Substitutions in a minibinder against a B3/B4 domain protein

A tryptophan on a short helical stretch sits at the heart of this binding site, flanked by alanines and by loops rich in arginine and lysine. The target is a B3/B4 tRNA-binding domain-containing protein from Planctomycetota, and the binder is a helical minibinder of 92 residues. All structures and effects on binding described here are computed, and only experiments could confirm them.

Target sequence: MIEVESHPLLDPLAIRAELAGPQGEQSPEWLEQLLTAAAGPESVDEQCKKHIRALLRHGGYRPAGRGKPSSEWLVAAAARGALASILPLVDVGNAVSRSAGIPLSVVDLDRLEGPLKISLGSAGESYIFNRSDQQIDLAGLLCLRDGLGPCANAVKDSQRSKTDATTCKVLILIWGTIDLPGAARRMGNRLRQLLERLGAEVEELGFHRDGPKE

Starting binder sequence: GGVTLDDFEEMLDDAWSVIDFIYMAAEKLGNEKALKTYEKHFARGDEINSEFFEYGETMSPKELNELAKKFRELGAKIEKLLKKLMKMHAAQ

This is the structural model for those sequences.
């Protein structure tokens, strides 16, 4: 169960995937082909882009320039032939995200602690998102957090929660919006299909929202 | 004529995609020199990004065009680095 702070637009979907052993560094050829320009769209649907940016803007975050949604750069990378294979579990996420135009996060569950929650970042919150110690300002941005603090979002996942070749267990979180109805579910179905083809066991996780009535 | 606020924002979006591609390619190759160059381009891009979002709506058309020129200069450098990295990746 993932706790979700009240948000009027967010329509998330979360899956847990577990391989029998470490993912390794090499993706199978069929997965690498899904990252190529020929396998998908050359550009993001403008209406989809607008709705995802509106989702991220709701809490005050600026989803443009440096802060644009990850799905937009994935589509652009694939269209230029620049979307490289990284790791099998990441490649599944990137393939599905670039195809749908909707951001998702892939995080190593063994690097998370305690209960999971989705909420907006507070003023002054940031984290490091790559090995060059670059940071993202999280104020107003929807974030996944664990007991240690924010660890993923729709723009850049934290360095501390990223997968590596030893990873066998991940959470994949789709940052969907009610303004794109059914899209997160279709992405979830596609993720399951690809993950099972990699040999992973796949489980959808539930969300707990505020408020039994009084 | 000149560059509009919307044109500049689109230019920023495109450039940050290329900066992200450079990181991904340099990290995959283990190319530490390219990662250092990436860090310089990231810092320069962040300066321009911040200047635009902090002051862009109050810039004259001449000031916005000057910022766009600085940005196109950065764009040429990041495209050159990306092309070099993609050539190295294909050779593996």
């Amino acid at each position: 169960m993932i706790e979700v702070e009240s948000h009027p637009l967010l329509d998330p979907l979360a899956i847990r995937a577990e391989l029998a052993g470490p993912q390794g560094e090499q993706s199978p050829e069929w997965l690498e082909q899904l990252l190529t320009a020929a396998a998908g769209p050359e550009s993001v649907d403008e209406q989809c882009k607008k709705h995802i940016r509106a989702l991220l803007r709701h809490g005050g975050y600026r989803p443009a320039g440096r802060g644009k949604p990850s799905s937009e750069w994935l589509v652009a990378a694939a269209a230029r032939g620049a979307l490289a294979s990284i790791l099998p579990l990441v490649d599944v996420g990137n393939a599905v995200s670039r195809s749908a135009g909707i951001p998702l996060s892939v995080v190593d569950l063994d690097r998370l602690e305690g209960p999971l929650k989705i909420s907006l970042g507070s003023a002054g919150e940031s984290y490091i998102f790559n090995r060059s110690d670059q940071q993202i300002d999280l104020a107003g941005l929807l974030c996944l957090r664990d007991g240690l603090g924010p660890c993923a979002n729709a723009v850049k996942d934290s360095q501390r929660s990223k997968t590596d070749a030893t990873t066998c267990k991940v959470l994949i979180l789709i940052w969907g919006t009610i303004d794109l109805p059914g899209a997160a579910r279709r992405m979830g179905n596609r993720l399951r299909q690809l993950l099972e083809r990699l040999g992973a066991e796949v489980e959808e996780l539930g969300f707990h929202r505020d408020g039994p009535k009084e | 004529g000149g560059v509009t606020l919307d044109d500049f924002e689109e230019m920023l979006d495109d450039a940050w995609s290329v900066i992200d591609f450079i990181y991904m390619a340099a990290e995959k190759l283990g190319n530490e020199k390219a990662l250092k160059t990436y860090e310089k381009h990231f810092a320069r891009g962040d300066e321009i990004n911040s200047e635009f979002f902090e002051y862009g709506e109050t810039m004259s058309p001449k000031e916005l065009n000057e910022l766009a020129k600085k940005f196109r200069e950065l764009g040429a450098k990041i495209e050159k680095l990306l092309k070099k990295l993609m050539k190295m990746h294909a050779a593996q």

In the starting model, binder helix 1 lays Ser17, Asp20, Phe21 and Met24 against that tryptophan, the target's Trp73. Helix 2 runs past the target loops carrying Arg66 and Asn130, while helix 3 reaches the target's Arg80 and Ala82. Each variant makes a substitution in the incumbent, meaning the best binder so far, and is compared with it.

1. Q: What does A25L, in helix 1, do to the starting design? A: It is predicted to be strongly beneficial, and this variant becomes the incumbent. Ala25 has no stable contact with the target, whereas leucine just reaches the target's Ala82 and Ala84. A larger nonpolar side chain suits these small hydrophobic neighbors, but so light a touch hardly explains so large a gain. Leucine may also improve packing within the binder.

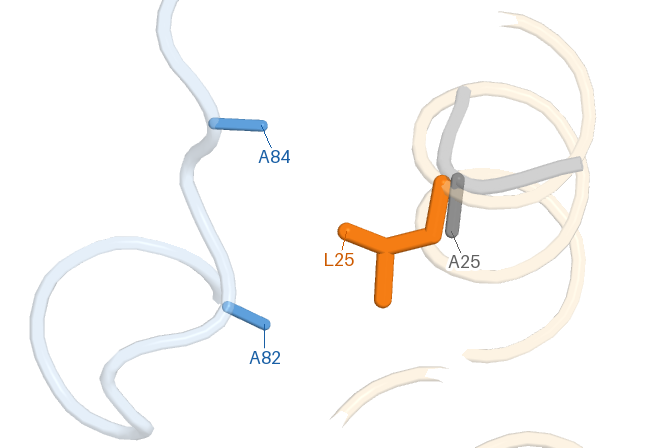
A25L is shown with the old side chain in gray, the new one in orange, and target Ala82 and Ala84 in blue. Each close-up shows one of several predicted models, with close polar atoms joined by dashes; the discussion ignores those that don't recur across predictions.

2. Q: How does an aromatic ring fare at the same position, in L25F? A: The substitution is predicted to be neutral, so Leu25 stays. Phenylalanine rests more fully against target Ala82 and Ala84. Elsewhere, target Lys68 trades its salt bridge with binder Asp20 for a hydrogen bond to the backbone of binder Asp13, and binder Phe21 meets target Arg80. Leucine apparently already supplies whatever hydrophobic bulk is useful here.

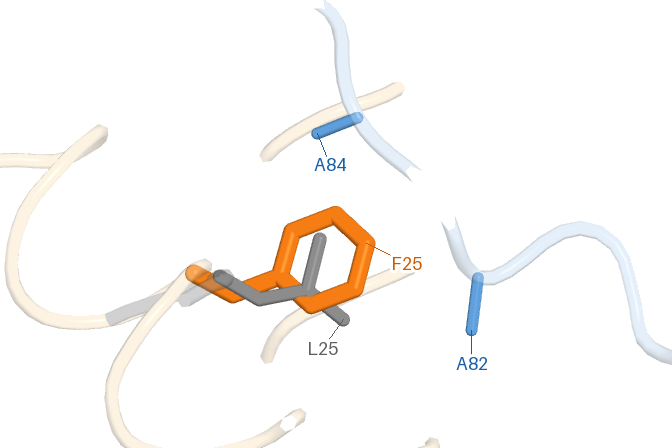
L25F is shown beside target Ala82 and Ala84.

3. Q: What follows from L12K, in helix 1? A: It is computed to be highly unfavorable, and the incumbent keeps Leu12. Leucine grazes target Gly65, while lysine holds no lasting target contact. Binder Glu9 comes away from target Ala64, and binder Ser17 loses its hydrogen bond to target Lys68 and its packing against Trp73, although binder Tyr38 gains a hydrogen bond to target Gln134. Losses on either side of the substitution suggest that helix 1 sits less well against the site.

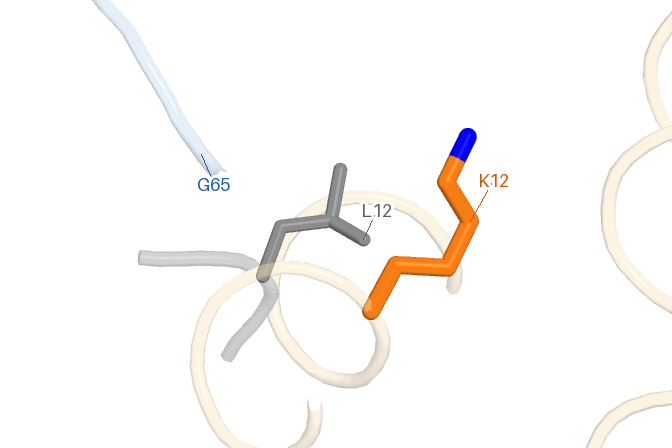
L12K is shown next to target Gly65.

4. Q: In helix 2, what is the effect of Y38Q? A: It is expected to make little difference, and Tyr38 is retained. Tyrosine hydrogen-bonds to target Asn130 and lies against Ser132 and Gln134 in the same loop. Glutamine replaces all this with a hydrogen bond to Gln134. Binder Phe21 also gains contact with target Arg80, while binder Glu32 loses its salt bridge to target Arg131. This polar loop seems to accept a polar partner with or without a ring.

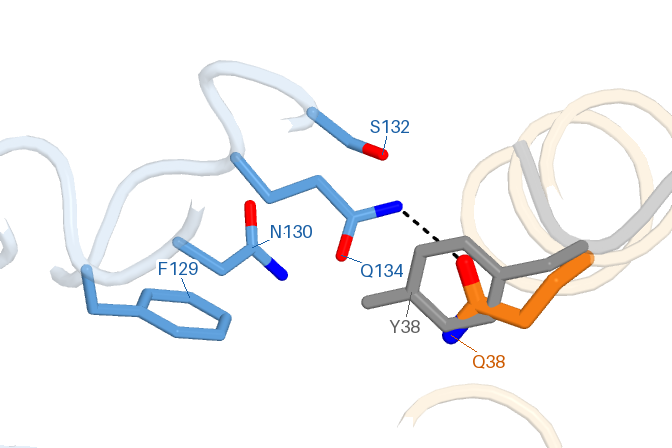
Y38Q is shown with target Phe129, Asn130, Ser132 and Gln134.

5. Q: What happens when E32N removes a charge from helix 2? A: The predicted effect is neutral, leaving the incumbent in place. Glu32 forms a salt bridge with target Arg131, and the shorter, uncharged asparagine finds no regular partner on the target. The bridge may be worth little, as is common where water competes for both charges.

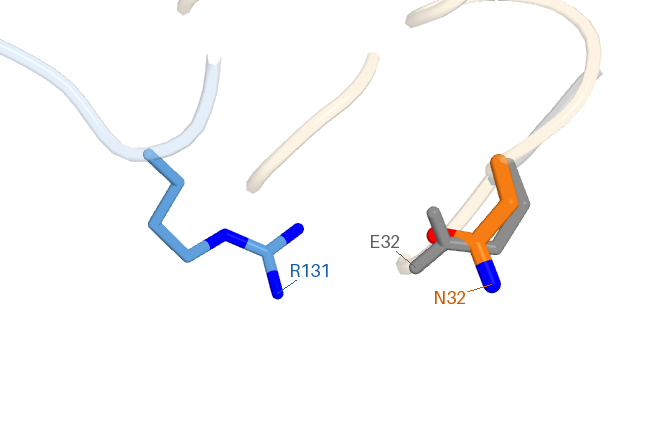
E32N is shown near target Arg131.

6. Q: And E32D, which keeps the charge on a shorter side chain? A: This too is computed to be neutral, and Glu32 remains. Aspartate does not maintain the bridge to target Arg131, presumably for lack of reach. Binder Glu27 also pairs with that arginine in the starting model, which may make an acid at position 32 redundant.

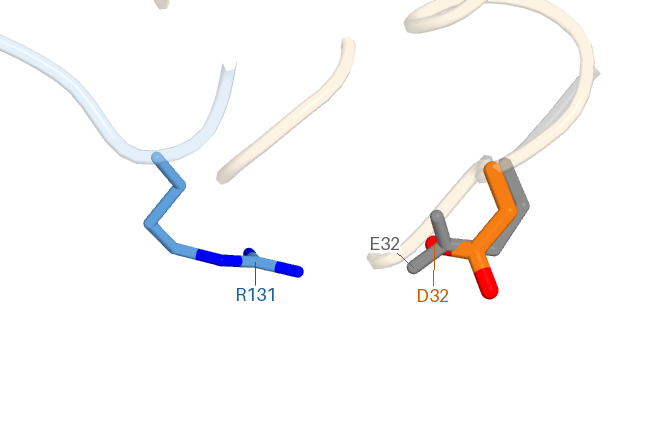
E32D is shown near target Arg131.

7. Q: How does F21I, in helix 1, compare with the incumbent? A: It is expected to help, and the new incumbent carries A25L+F21I. Phenylalanine lies against target Trp73, Ala76, Ala77 and Ala82, of which isoleucine keeps only Trp73 and Ala77. In helix 3, however, binder Leu82 now settles against target Arg80, and binder His89 against target Ala84. A plausible reading is that a compact, branched side chain covers the hydrophobic patch while letting helix 3 come closer.

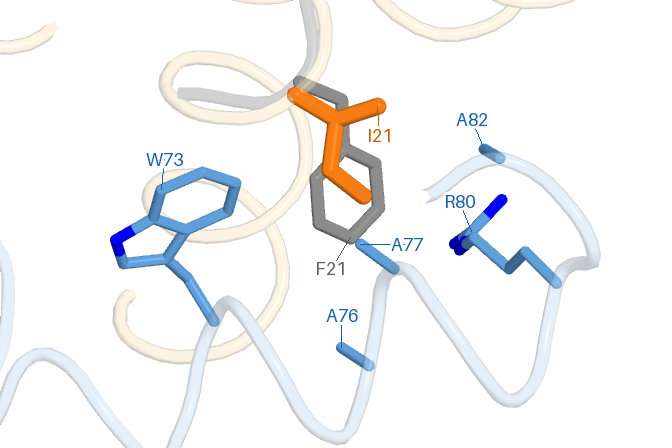
F21I is shown among target Trp73, Ala76, Ala77, Arg80 and Ala82.

8. Q: What does I21R do at that position? A: It is predicted to be deleterious, so Ile21 stays. Arginine still lies against target Trp73 and Ala77, but it brings a positive charge close to target Arg80, which loses its contact with binder Leu82. Repulsion between the arginines is a likely cause, and the longer side chain may also fit less neatly.

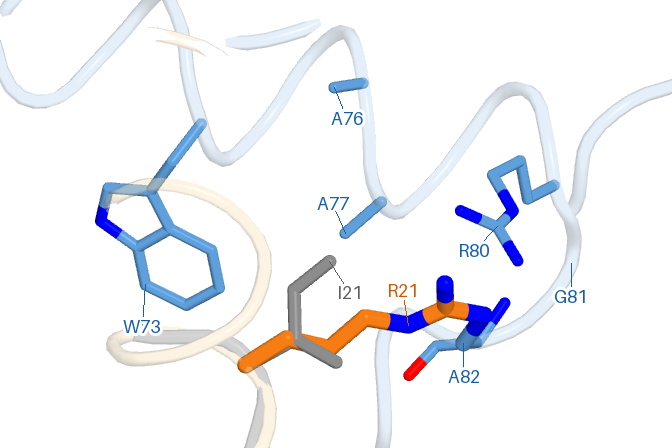
I21R is shown with target Trp73, Ala76, Ala77, Arg80, Gly81 and Ala82.

9. Q: What comes of reversing a charge in helix 1 with E9K? A: The computed result is essentially unchanged, and the substitution is not carried forward. Glu9 makes a salt bridge with target Arg53 and rests against target Ala64, while lysine does neither. Binder Asp13 also pairs with Arg53, which may be enough, and a flexible lysine could turn toward solvent to avoid the like charge.

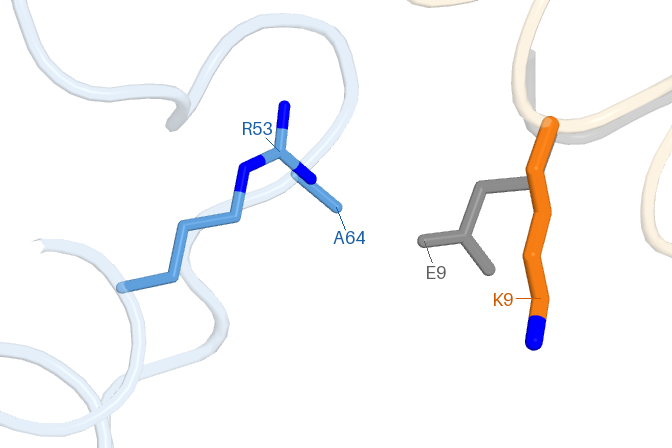
E9K is shown with target Arg53 and Ala64.

10. Q: In helix 3, how does L82Y fare? A: It is expected neither to help nor to hurt, and the binder keeps Leu82. Leucine sits against target Arg80, whereas tyrosine only brushes the target's Arg80 and Ala82. Binder Glu79 loses its salt bridge to Arg80, and binder Lys28 gains contact with target Ala84. These shifts may offset one another, or each may count for little.

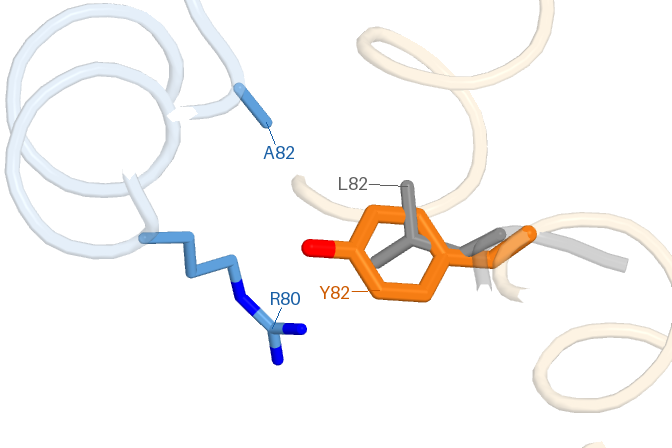
L82Y in the binder is shown beside target Arg80 and Ala82.

11. Q: What is the outcome of I21Y, in helix 1? A: This substitution is computed to be unfavorable, and Ile21 is kept. Tyrosine retains the contacts with target Trp73 and Ala77, adds the target's Ala76 and Arg80, and hydrogen-bonds to the backbone of Ala77. Yet binder His89 parts from target Ala84. As with phenylalanine, a ring here may hold helix 3 away, so richer contacts at one position need not improve the whole design.

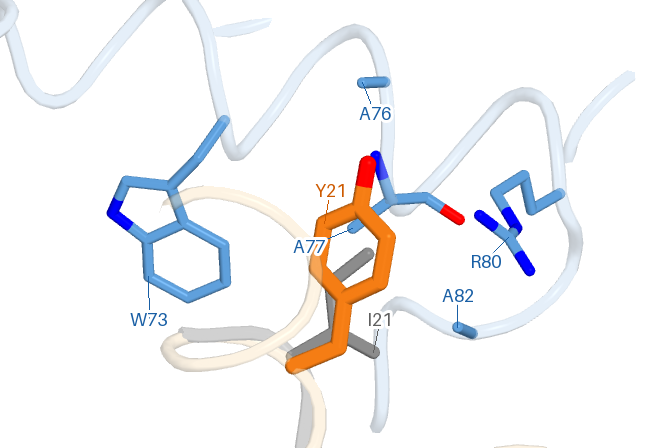
I21Y is shown among target Trp73, Ala76, Ala77, Arg80 and Ala82.

12. Q: How does the design respond to a small amide in helix 1, E9N? A: A neutral effect is predicted, and Glu9 stays. Asparagine gives up the salt bridge to target Arg53 and keeps only a glancing contact with target Ala64. Since acidic, basic and uncharged side chains all fare alike, position 9 probably contributes little to modelled binding.

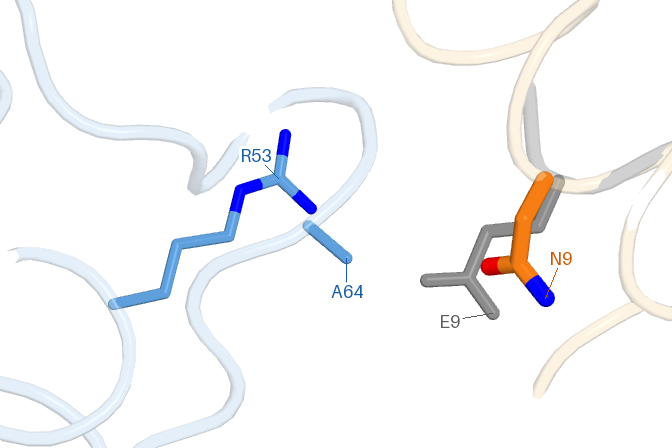
E9N is shown with target Arg53 and Ala64.

13. Q: What does L12R do in helix 1? A: It is predicted to be neutral, and Leu12 remains. Arginine lies against target Gly65, just as leucine does in this incumbent. Binder Glu9 loses its hold on target Arg53 and Ala64, and binder Asn49 its hydrogen bond to the backbone of target Arg66. Positive charge alone therefore seems not to explain the result of L12K. Keeping contact with Gly65 may matter, but the lysine variant also lacks F21I, so the comparison is imperfect.

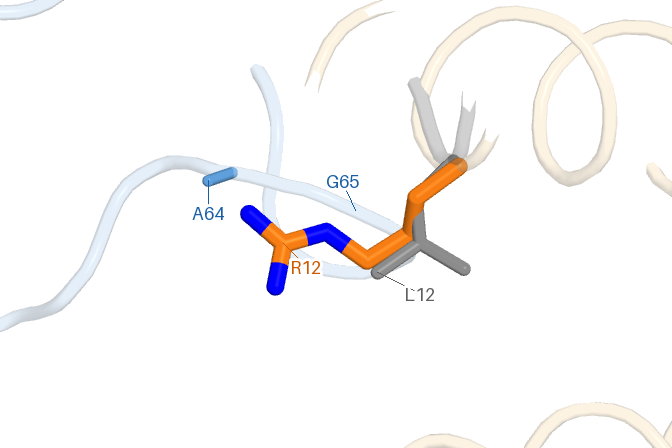
L12R is shown next to target Ala64 and Gly65.

14. Q: What is the effect of D46T, in helix 2? A: No appreciable change is computed, so the incumbent stands. Asp46 lies against target Arg66 and forms a salt bridge with it, while threonine offers a hydrogen bond instead. A hydroxyl appears to be an adequate partner for this arginine, though the variant does not show whether a polar contact could be dropped altogether.

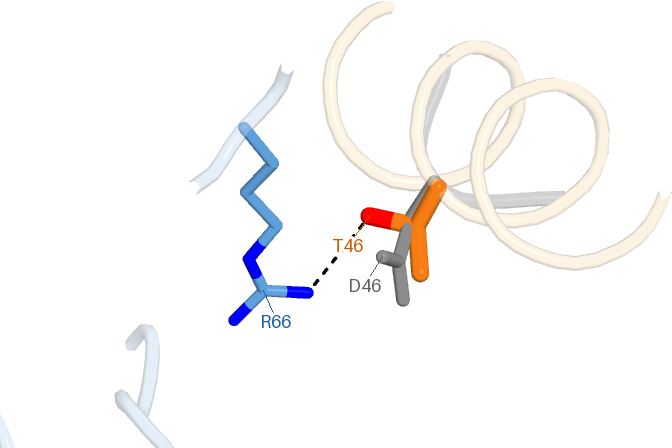
D46T is shown beside target Arg66.

15. Q: How does E79S, in helix 3, turn out? A: It is expected to leave binding much as it is, and Glu79 is retained. Glutamate forms a salt bridge with target Arg80, whereas the small serine makes no persistent target contact. The bridge also disappears with L82Y at no clear cost, which suggests that it is dispensable.

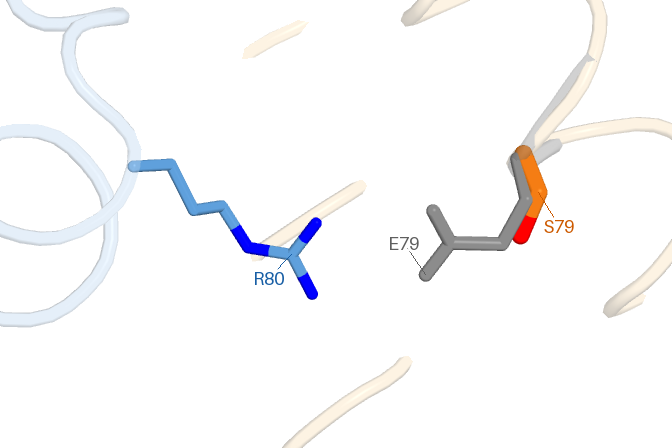
E79S is shown near target Arg80.

16. Q: What happens when N49Q lengthens an amide in helix 2? A: The prediction is neutral, and Asn49 stays. Both side chains hydrogen-bond to the backbone of target Arg66. Binder Asp46 stops packing against that arginine, and binder Glu9 loses its bridge to target Arg53. The target loop seems able to use an amide of either length.

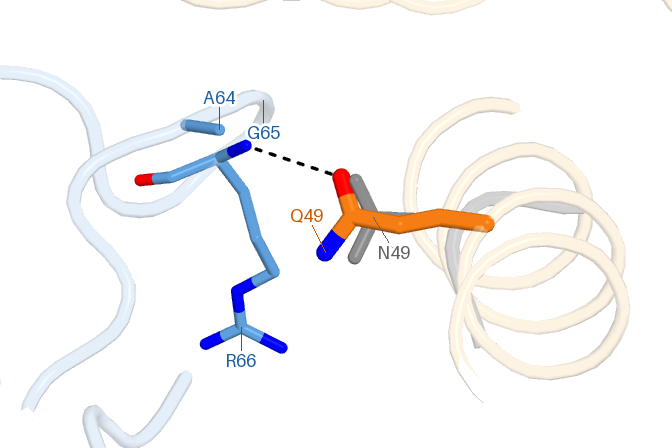
N49Q is shown with target Ala64, Gly65 and Arg66.

17. Q: What does a nonpolar side chain do in helix 2, with E32M? A: It is computed to be neither favorable nor unfavorable, and it is not adopted. The salt bridge from Glu32 to target Arg131 is lost, and methionine establishes no stable contact in its place. Together with E32N and E32D, this points to a position that tolerates quite different chemistries.

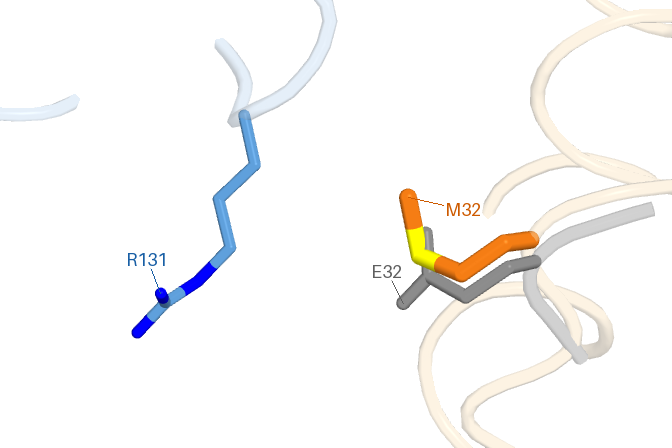
E32M is shown near target Arg131.

18. Q: How does a smaller ring in helix 1, W16F, compare? A: It is predicted to be neutral, so Trp16 remains. Either ring lies against target Gly65 and Arg66, and with phenylalanine, binder Tyr38 gains a hydrogen bond to target Gln134. Glycine leaves the loop backbone open to a flat side chain, and the smaller ring apparently covers enough of it.

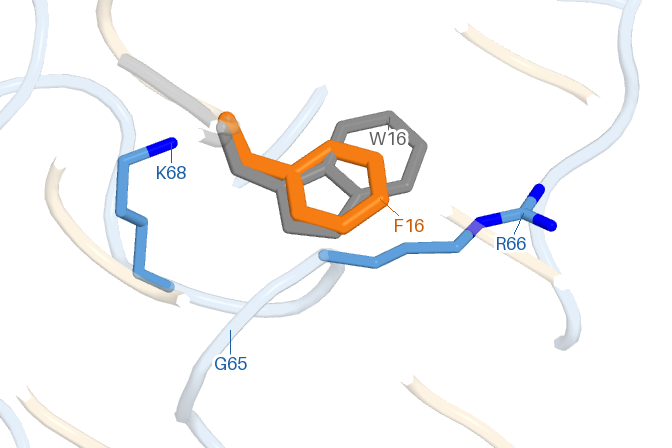
W16F is shown with target Gly65, Arg66 and Lys68.

The best design overall is A25L+F21I. Together these substitutions are predicted to be strongly beneficial relative to the start, and the interface is modelled with confidence.

Final binder sequence: GGVTLDDFEEMLDDAWSVIDIIYMLAEKLGNEKALKTYEKHFARGDEINSEFFEYGETMSPKELNELAKKFRELGAKIEKLLKKLMKMHAAQ

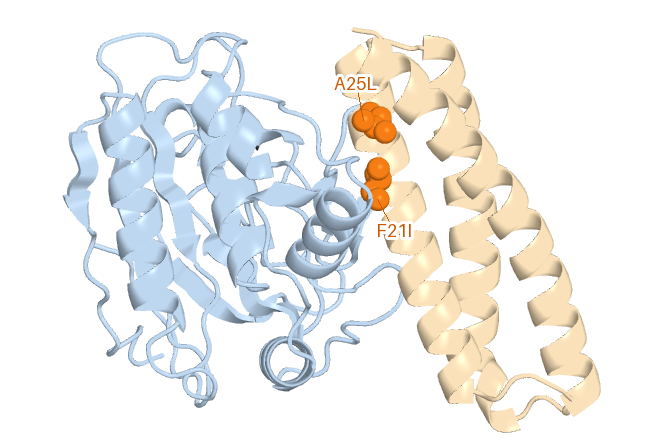
The whole final complex is shown with the target in pale blue, the binder in pale orange, and the side chains of A25L+F21I as orange spheres.

The predictions favor a binder that meets the target's Trp73 and nearby alanines with nonpolar side chains of well-matched size. At binder position 21, compact isoleucine is preferred to phenylalanine, tyrosine or arginine. Position 25 favors a hydrophobic residue larger than alanine, with leucine and phenylalanine doing about equally well, even though leucine makes little direct contact. Around the target's Gly65 and Arg66, the models support binder Leu12, an aromatic ring at 16, and hydrogen-bonding side chains at 46 and 49.

Other binder residues carry much of the modelled interface but are never varied, so their importance is inferred from contacts alone. Met24 fits against target Trp73, Leu83, Ala84 and Ile86. Binder Asp13, Asp20 and Glu27 pair with the target's basic side chains, while binder Tyr23, Phe42 and Phe53 lay their rings on its loops.

The salt bridges from binder positions 9, 32 and 79 can each be given up with little predicted effect, and positions 38 and 82 tolerate the alternatives tried. What the predictions advise against is lysine at binder position 12, alanine at 25, and an aromatic ring or an arginine at 21, beside the target's Arg80.